The target was gacX, a Rho GTPase-activating protein from Dictyostelium discoideum, and the sequence used here may cover just one domain of it. The site was a patch of loops and neighbouring helices, rich in charged side chains.

Target sequence: STVEEVNIPLFLHNGFKYIIQHGLGIEGIFRIAGTKDKVKQLQMQLDKGENIDYDASKVDPVDLADLMKIYFRELPDCLLQSDQYDHFISLLTLDRLGQIQKLRELVSSLRPENREMLKQLIWFLGRIAVNSTTNKMSEENLGLVWGPNLLWKGGKAVSTTDMMELMAGAGKIKLIVTLLIEEQEHVF

The binder was an antibody Fv, with its heavy and light chains each numbered sequentially.

Starting design: VH: QVQLVQSGAEVKKPGASVKVSCKASGYTFTSYYMHWVRQAPGQGLEWMGWIDPSSSWDHYNEKFKGKATMTSDTSASTAYMELSSLRSDDTAVYYCARGYDDSDAWFDYWGQGTTVTVSS VL: DIVMTQSPSTLSASVGDRVTITCKADENISSELAWYQQKPGKAPKLLISDASKLQSGVPSRFSGSGSGTEFTLTISSLQPDDFATYFCQQYNSNPWTFGQGTKLEIK

Predicted structure:
């Protein structure tokens, strides 16, 4: 393998900063829907490779939140890597200390670019959770919202019509993302 | 056959509270959001908020925060809306309405409406 | 909040007429617009979603058009059953908002 210098996409880096500056007090950020035409316009800009100046354009943090979720769902494979799905789910059978240790091992085995993006995303979600008394987005609520955007079985985001399979996995994925946020100091 | 059946009309005094129910049938209750819409006498329609029965998360039009509380009981396939500290201008017909998902909020099925009258 | 303005407020027409009701948004809402029919004492009934998508069971004499900020509902040949109030509703941006209504009266 090669030694790689790993960076996250500029729109995410600047987007995290923007939401920290303007969006931490927004009730239900990441849970409530953005304005559809504005999110579509932002996505078109991103797809064209344009830099988005969030401050100059006065972007609504809720619209940017939707753009971020769309980005992760549209990755060719999920950030936590679909071939690791069963390994992530299986850690829930362990006690808390075992869960943290296994999670650290799984995160360290991710591709470097995925690991770096996950680290920065989880740090950012932790910043939102610190303000949960105002924004109502606790670690658990963020885990619920972000779980389906970060981990699925197979090569693409879950679009299954099988409600039973979807419901069975969603609660477990929520717990994994919750643990990532809560224990990030021990995992990264 | 999708059907939303609401509880009956209520007459209340100012300061009281009221809880309106909306029983759903003919579809998987947890697969759709339930919205609440009010219509004051001779007036148009106002969206009040939604409840997601699958997660019990709720979201309100800012105008109705602190006035309305939306809940659901998945075992009974029933959504509820409670109005607190009633005033005469809360007199209206209140509808439950099924929404497609968290962003496509056109309402394909509506309850028959519950008239809430607030008078002294 | 996006303000939806309907015109006219009241429209009188005869059976067989072609009628058009206009709905304007004060911001771009793309095609995220629905039309409802409401008869006295009844719940609204969805006629059209996505500005132009006719709902199942709605007569083909109803049609919708428009995008951006201006939308129309057209009834190509008015029937007695069409006497009602019509509302538009946007779902582009929360909170979802309705037009004030257009009352269609039969002459």
């Amino acid at each position: 393998s090669t030694v790689e210098e790993v960076n996250i996409p500029l729109f995410l880096h600047n987007g995290f900063k923007y939401i920290i500056q303007h969006g931490l007090g927004i009730e239900g950020i990441f849970r409530i829907a953005g304005t559809k035409d504005k999110v579509k316009q932002l996505q078109m800009q991103l797809d064209k490779g344009e830099n988005i100046d969030y401050d100059a354009s006065k972007v609504d943090p809720v619209d940017l939140a939707d753009l971020m979720k769309i980005y992760f769902r549209e990755l060719p494979d999920c950030l936590l890597q679909s071939d690791q799905y069963d390994h992530f789910i299986s850690l829930l059978t362990l006690d808390r200390l075992g869960q943290i240790q296994k999670l650290r091992e799984l995160v360290s085995s991710l591709r470097p670019e995925n690991r770096e993006m996950l680290k920065q995303l989880i740090w950012f979600l932790g910043r939102i959770a610190v303000n949960s008394t105002t924004n109502k987005m606790s670690e658990e609520n963020l885990g619920l919202v972000w779980g389906p955007n970060l981990l699925w079985k197979g090569g693409k985001a879950v679009s299954t019509t099988d409600m039973m399979e979807l419901m069975a996995g969603a609660g477990k994925i929520k717990l994994i993302v919750t643990l990532l946020i809560e224990e990030q100091e021990h995992v990264f | 056959q999708v059907q939303l059946v609401q509880s009956g009309a209520e007459v209340k005094k100012p300061g009281a509270s009221v809880k309106v129910s909306c029983k759903a049938s003919g579809y998987t209750f947890t697969s759709y959001y339930m919205h609440w819409v009010r219509q004051a006498p001779g007036q148009g329609l106002e969206w009040m908020g939604w409840i997601d029965p699958s997660s019990s998360w709720d979201h309100y039009n800012e105008k109705f925060k602190g006035k309305a509380t939306m809940t659901s009981d998945t075992s009974a396939s029933t959504a509820y809306m409670e109005l607190s500290s009633l005033r005469s201008d809360d007199t209206a017909v209140y509808y439950c309405a099924r929404g497609y998902d968290d962003s496509d909020a056109w309402f394909d099925y509506w309850g028959q409406g519950t008239t809430v009258t607030v008078s002294s | 909040d996006i303000v939806m303005t309907q015109s006219p407020s009241t429209l009188s027409a005869s059976v067989g007429d072609r009628v058009t009701i206009t709905c304007k948004a004060d911001e771009n809402i793309s095609s995220e617009l629905a039309w409802y029919q409401q008869k006295p004492g009844k719940a609204p009934k969805l006629l059209i979603s996505d500005a132009s998508k006719l709902q199942s069971g709605v007569p083909s004499r109803f049609s919708g058009s428009g995008s951006g900020t201006e939308f129309t509902l057209t009834i190509s040949s008015l029937q007695p059953d069409d006497f009602a109030t019509y509302f538009c509703q946007q779902y582009n941006s929360n909170p979802w908002t309705f037009g004030q209504g257009t009352k269609l009266e039969i002459k």

Every structure and binding effect described here came from computational prediction, and none was measured.

In the starting model, heavy Tyr33, Asp52 and Trp57 gathered around target Arg31. Heavy Asp104 and light Glu32 formed salt bridges with target Lys36, while light Asn92 and Ser93 held the target from Thr35 to Asp37. Each step was made on the best design so far, the current lead.

Step 1 set light E32D against the starting design, and the prediction was far worse. The glutamate had rested against target Lys36 and paired with its charge, but with aspartate the model found no reliable binding arrangement. Aspartate keeps the charge and is one carbon shorter, so reach may have mattered. The swap was dropped.

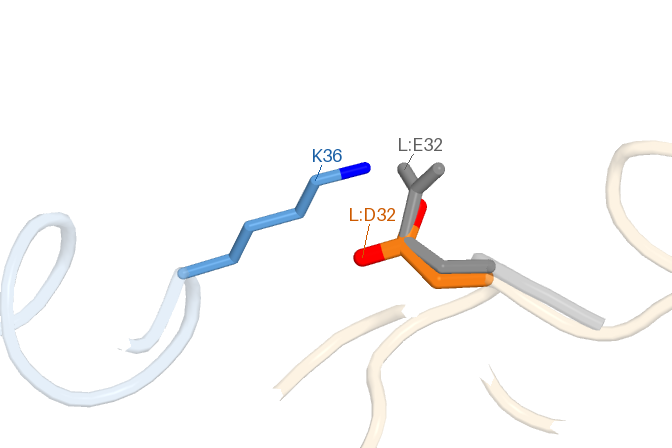
Light E32D near target Lys36, with the old binder laid onto the new pose, the old side chain in gray, the new one in orange and the target residue in blue. In every panel, a dashed line is a polar contact in that particular model; a bond that most other predictions lack is treated as absent in the text.

Step 2 paired heavy D104V with light Y91Q, a change predicted to be roughly neutral for binding. Valine gave up the aspartate's salt bridge and only grazed target Lys36, while light residue 91 went from a faint touch to a backbone hydrogen bond with that lysine. Elsewhere, contacts with target Met163 and Met167 appeared and a salt bridge to target Glu27 vanished. Gains and losses may have cancelled, and neither swap was kept.

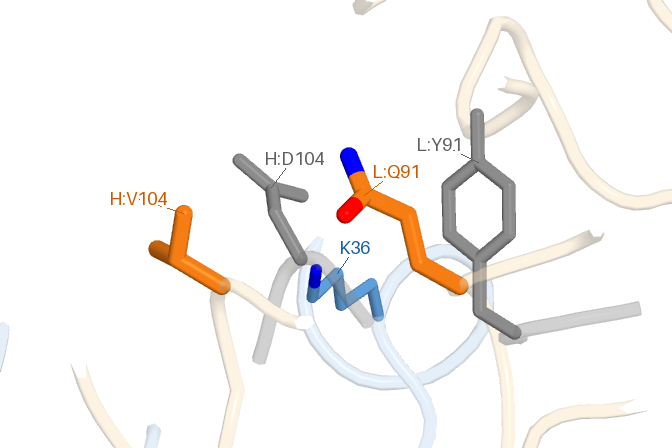
Heavy D104V and light Y91Q around target Lys36.

With heavy D52Q and light S30N in place for step 3, the binder was predicted to fall far short of the current lead. Heavy Asp52 had formed a salt bridge with target Arg31, whereas light Ser30 had only brushed target Asp37. The variant could not be placed with confidence. Losing the charge beside the arginine seemed the likelier cause, though the swaps were not separated. Both were discarded.

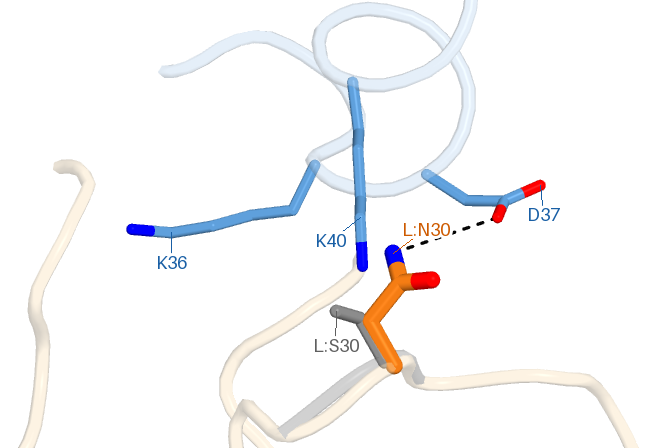
Light S30N near target Lys36, Asp37 and Lys40, with the old binder laid onto the new pose.

Carrying light S30D and N94Y in step 4, the modelled complex appeared more stable than the current lead. Unlike the serine, light Asp30 settled against target Asp37 and made a salt bridge with target Lys40. Light Asn94 had lacked a steady partner, but the tyrosine lay against target Ile32 and Ala33, a nonpolar surface suited to a ring. Heavy Asp102 also gained a salt bridge to target Arg31, while heavy Asp104 lost its own to target Lys36. Either swap could have driven the gain, and both were carried forward.

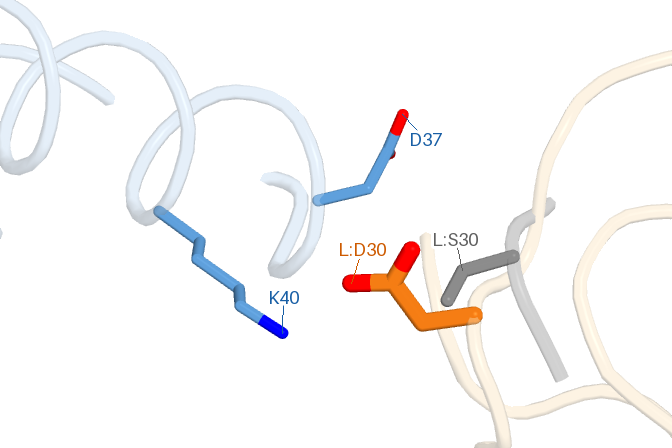
Light S30D beside target Asp37 and Lys40.

After heavy W57Y in step 5, predicted affinity was far lower. The tryptophan had spread across target Gly28, Arg31, Lys136, Met137 and Asn141, and the tyrosine version yielded no trustworthy complex. A smaller ring probably could not span those separate stretches of the target. Tryptophan stayed.

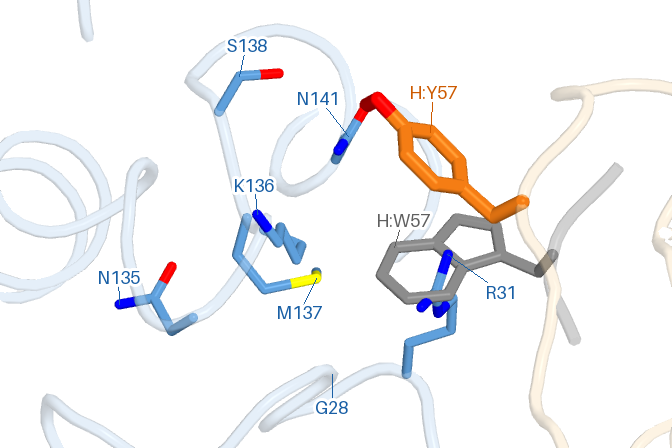
Heavy W57Y among target residues including Gly28, Arg31, Lys136, Met137 and Asn141.

Step 6, heavy D104W, was flagged for a large predicted loss of affinity. By then the aspartate hardly reached target Lys36, yet replacing it left the binder without a convincing placement. That faint contact did not explain the result. Since valine had been tolerated in step 2, tryptophan's bulk was a plausible culprit. The swap was set aside.

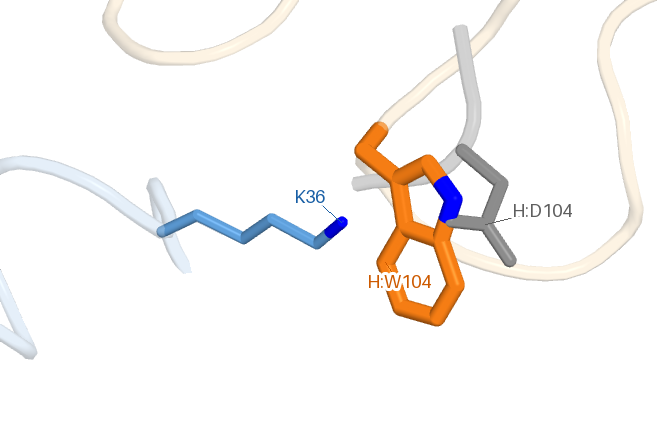
Heavy D104W near target Lys36, with the old binder laid onto the new pose.

Step 7 compared light E32Q with the current lead, and the computed result was far worse. Glutamine has about the length of glutamate but cannot form its salt bridge with target Lys36, and no dependable pose emerged. Read alongside step 1, this suggested that the position needed both charge and reach. Glutamate was retained.

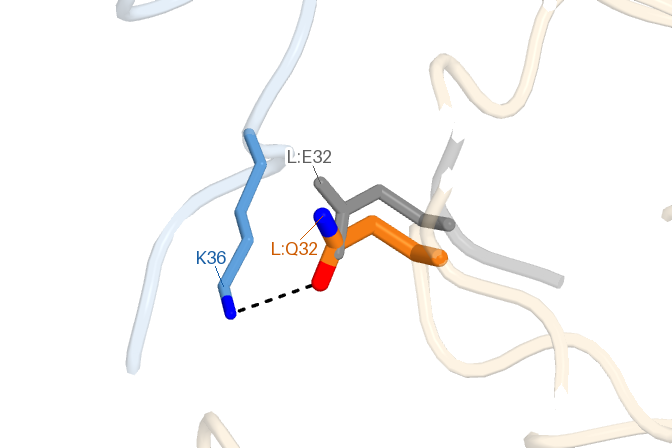
Light E32Q beside target Lys36.

In step 8, the heavy S55D swap was predicted to help binding greatly. Serine had only skimmed target Arg31, whereas aspartate formed a salt bridge with it, joining heavy Asp52. An arginine's broad, positive tip can engage several carboxylates, which may explain the gain. Heavy Trp57 added contact with target Ile32 and a hydrogen bond to the backbone of target Lys136, although heavy Tyr33 and Asp102 lost their bonds to the arginine. This became the current lead.

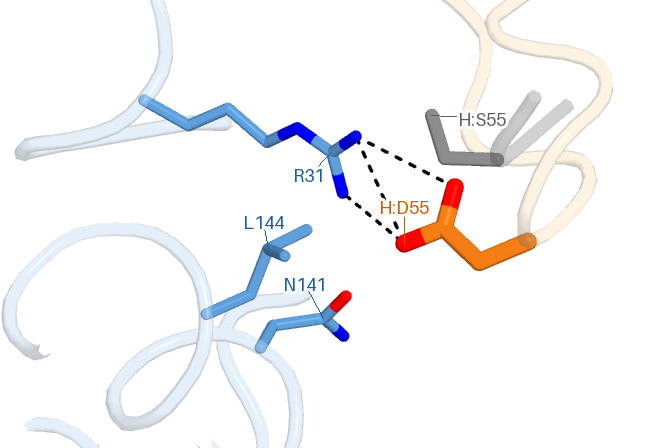
Heavy S55D with target Arg31, Asn141 and Leu144.

With light N92Y in place for step 9, the binder was expected to underperform the current lead by a wide margin. The asparagine had hydrogen-bonded to both the side chain and backbone of target Asp37, and had paired backbone to backbone with target Lys36. Tyrosine lost all of that and simply leaned on target Thr35. The ring probably did not fit this close polar arrangement, and the swap was not kept.

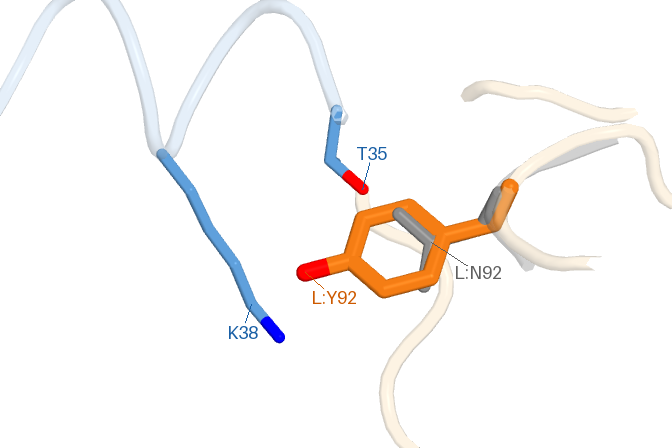
Light N92Y near target Thr35 and Lys38, with the old binder laid onto the new pose.

Carrying light Y91Q alone in step 10, the predicted complex looked about as stable as the current lead. The tyrosine already made a backbone hydrogen bond to target Lys36, and glutamine preserved it while adding another bond to the same residue. A new hydrogen bond often just replaces one to water, which may be why little changed. The current lead kept its tyrosine.

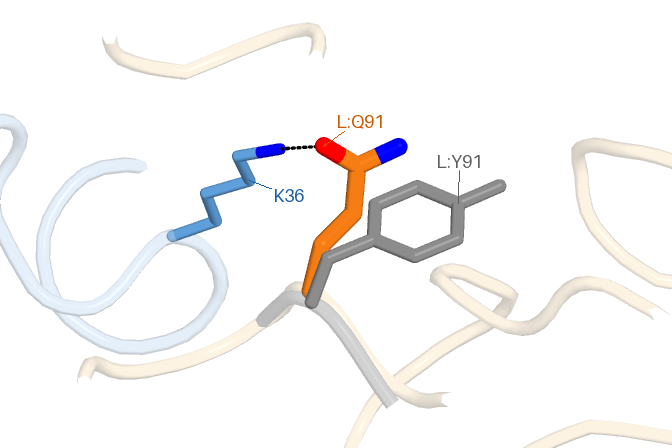
Light Y91Q beside target Lys36.

After heavy H59Y and S103Y in step 11, computed affinity was higher. Heavy Tyr59 kept the histidine's contact with target Ile32 and extended to target Glu27. Heavy Tyr103 preserved the serine's backbone hydrogen bond to target Lys36, nestled against target Ala33, Lys36 and Asp66, and hydrogen-bonded to target Asp66 and Lys69. A ring tipped with a hydroxyl plausibly suited such mixed surfaces, though neither swap was tested alone. Both were carried forward.

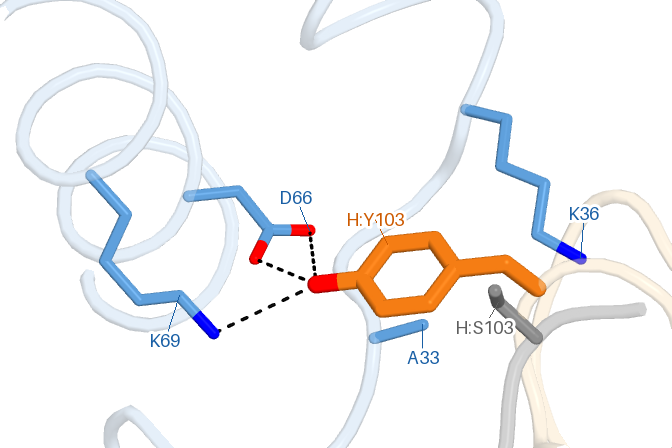
Heavy S103Y among target Ala33, Lys36, Asp66 and Lys69.

Step 12 combined heavy Y59I with light N92W, and the prediction signalled a steep drop in affinity. The old residues had covered target Glu27 and Ile32 and bonded to target Lys36 and Asp37, while the new pair gave no credible complex. Another large ring at light position 92 echoed step 9, but the isoleucine may have contributed too. Neither was adopted.

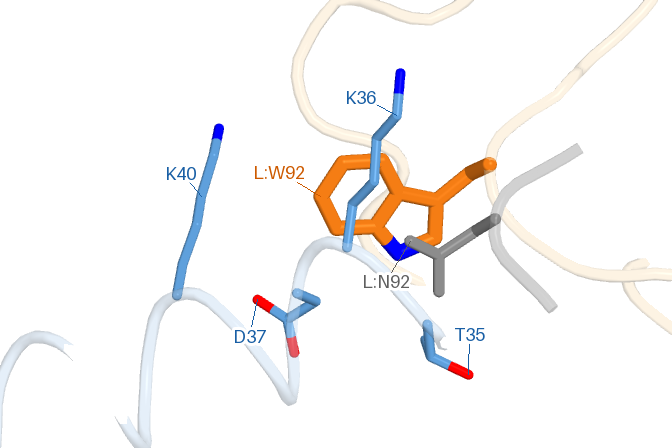
Light N92W near target Thr35, Lys36, Asp37 and Lys40.

Step 13 weighed light E32P and S93Y against the current lead, and predicted binding was far worse. Light Glu32, by then without its salt bridge, had still lain along target Lys36, which proline scarcely met. Light Tyr93 stayed against target Thr35 but traded the serine's hydrogen bond there for one to target Lys38. Proline may also have distorted the loop, though the blame could not be divided. Both swaps were dropped.

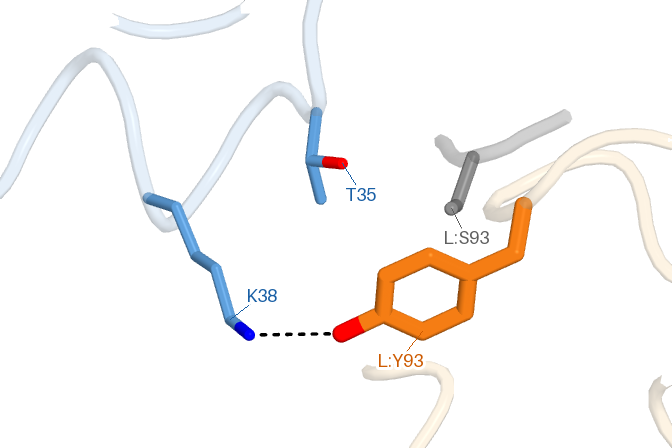
Light S93Y beside target Thr35 and Lys38.

In step 14, the change to light D30R and N92S was predicted to hurt binding. Arginine removed a like-charge pairing with target Asp37 and touched target Lys36, but forfeited the salt bridge to target Lys40. Serine kept the backbone bond to target Lys36 while losing the asparagine's bonds to target Asp37. Either loss could have accounted for the decline, and the current lead stood.

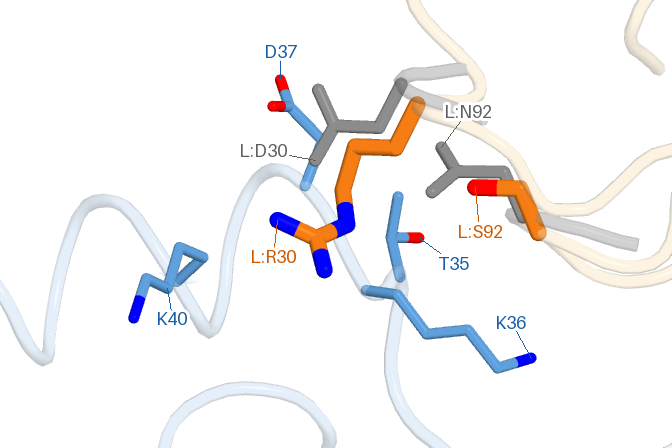
Light N92S and D30R with target Thr35, Lys36, Asp37 and Lys40.

The best design overall came from step 11 and was predicted to bind far better than the start. It carried heavy S55D, H59Y and S103Y, together with light S30D and N94Y.

Final design: VH: QVQLVQSGAEVKKPGASVKVSCKASGYTFTSYYMHWVRQAPGQGLEWMGWIDPSDSWDYYNEKFKGKATMTSDTSASTAYMELSSLRSDDTAVYYCARGYDDYDAWFDYWGQGTTVTVSS VL: DIVMTQSPSTLSASVGDRVTITCKADENIDSELAWYQQKPGKAPKLLISDASKLQSGVPSRFSGSGSGTEFTLTISSLQPDDFATYFCQQYNSYPWTFGQGTKLEIK

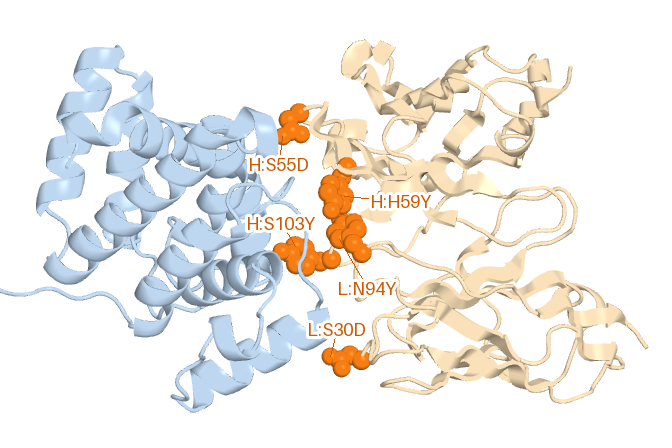
The whole final complex, with the target in pale blue, the binder in pale orange and the side chains that differ from the start as orange spheres.

For this target, the predictions favored acids facing its basic residues: aspartates at heavy 52 and 55 for Arg31, glutamate at light 32 for Lys36, and aspartate at light 30 for Lys40. They also favored a broad tryptophan at heavy 57 to span the target's loops and a compact, hydrogen-bonding asparagine at light 92 beside target Asp37. Tyrosines at heavy 59, heavy 103 and light 94 filled out the interface, although their support, like that for heavy 52 and light 30, came only from paired swaps. The changes to avoid were shortening or neutralizing light Glu32, shrinking heavy Trp57, and putting a bulky ring at light 92 or heavy 104.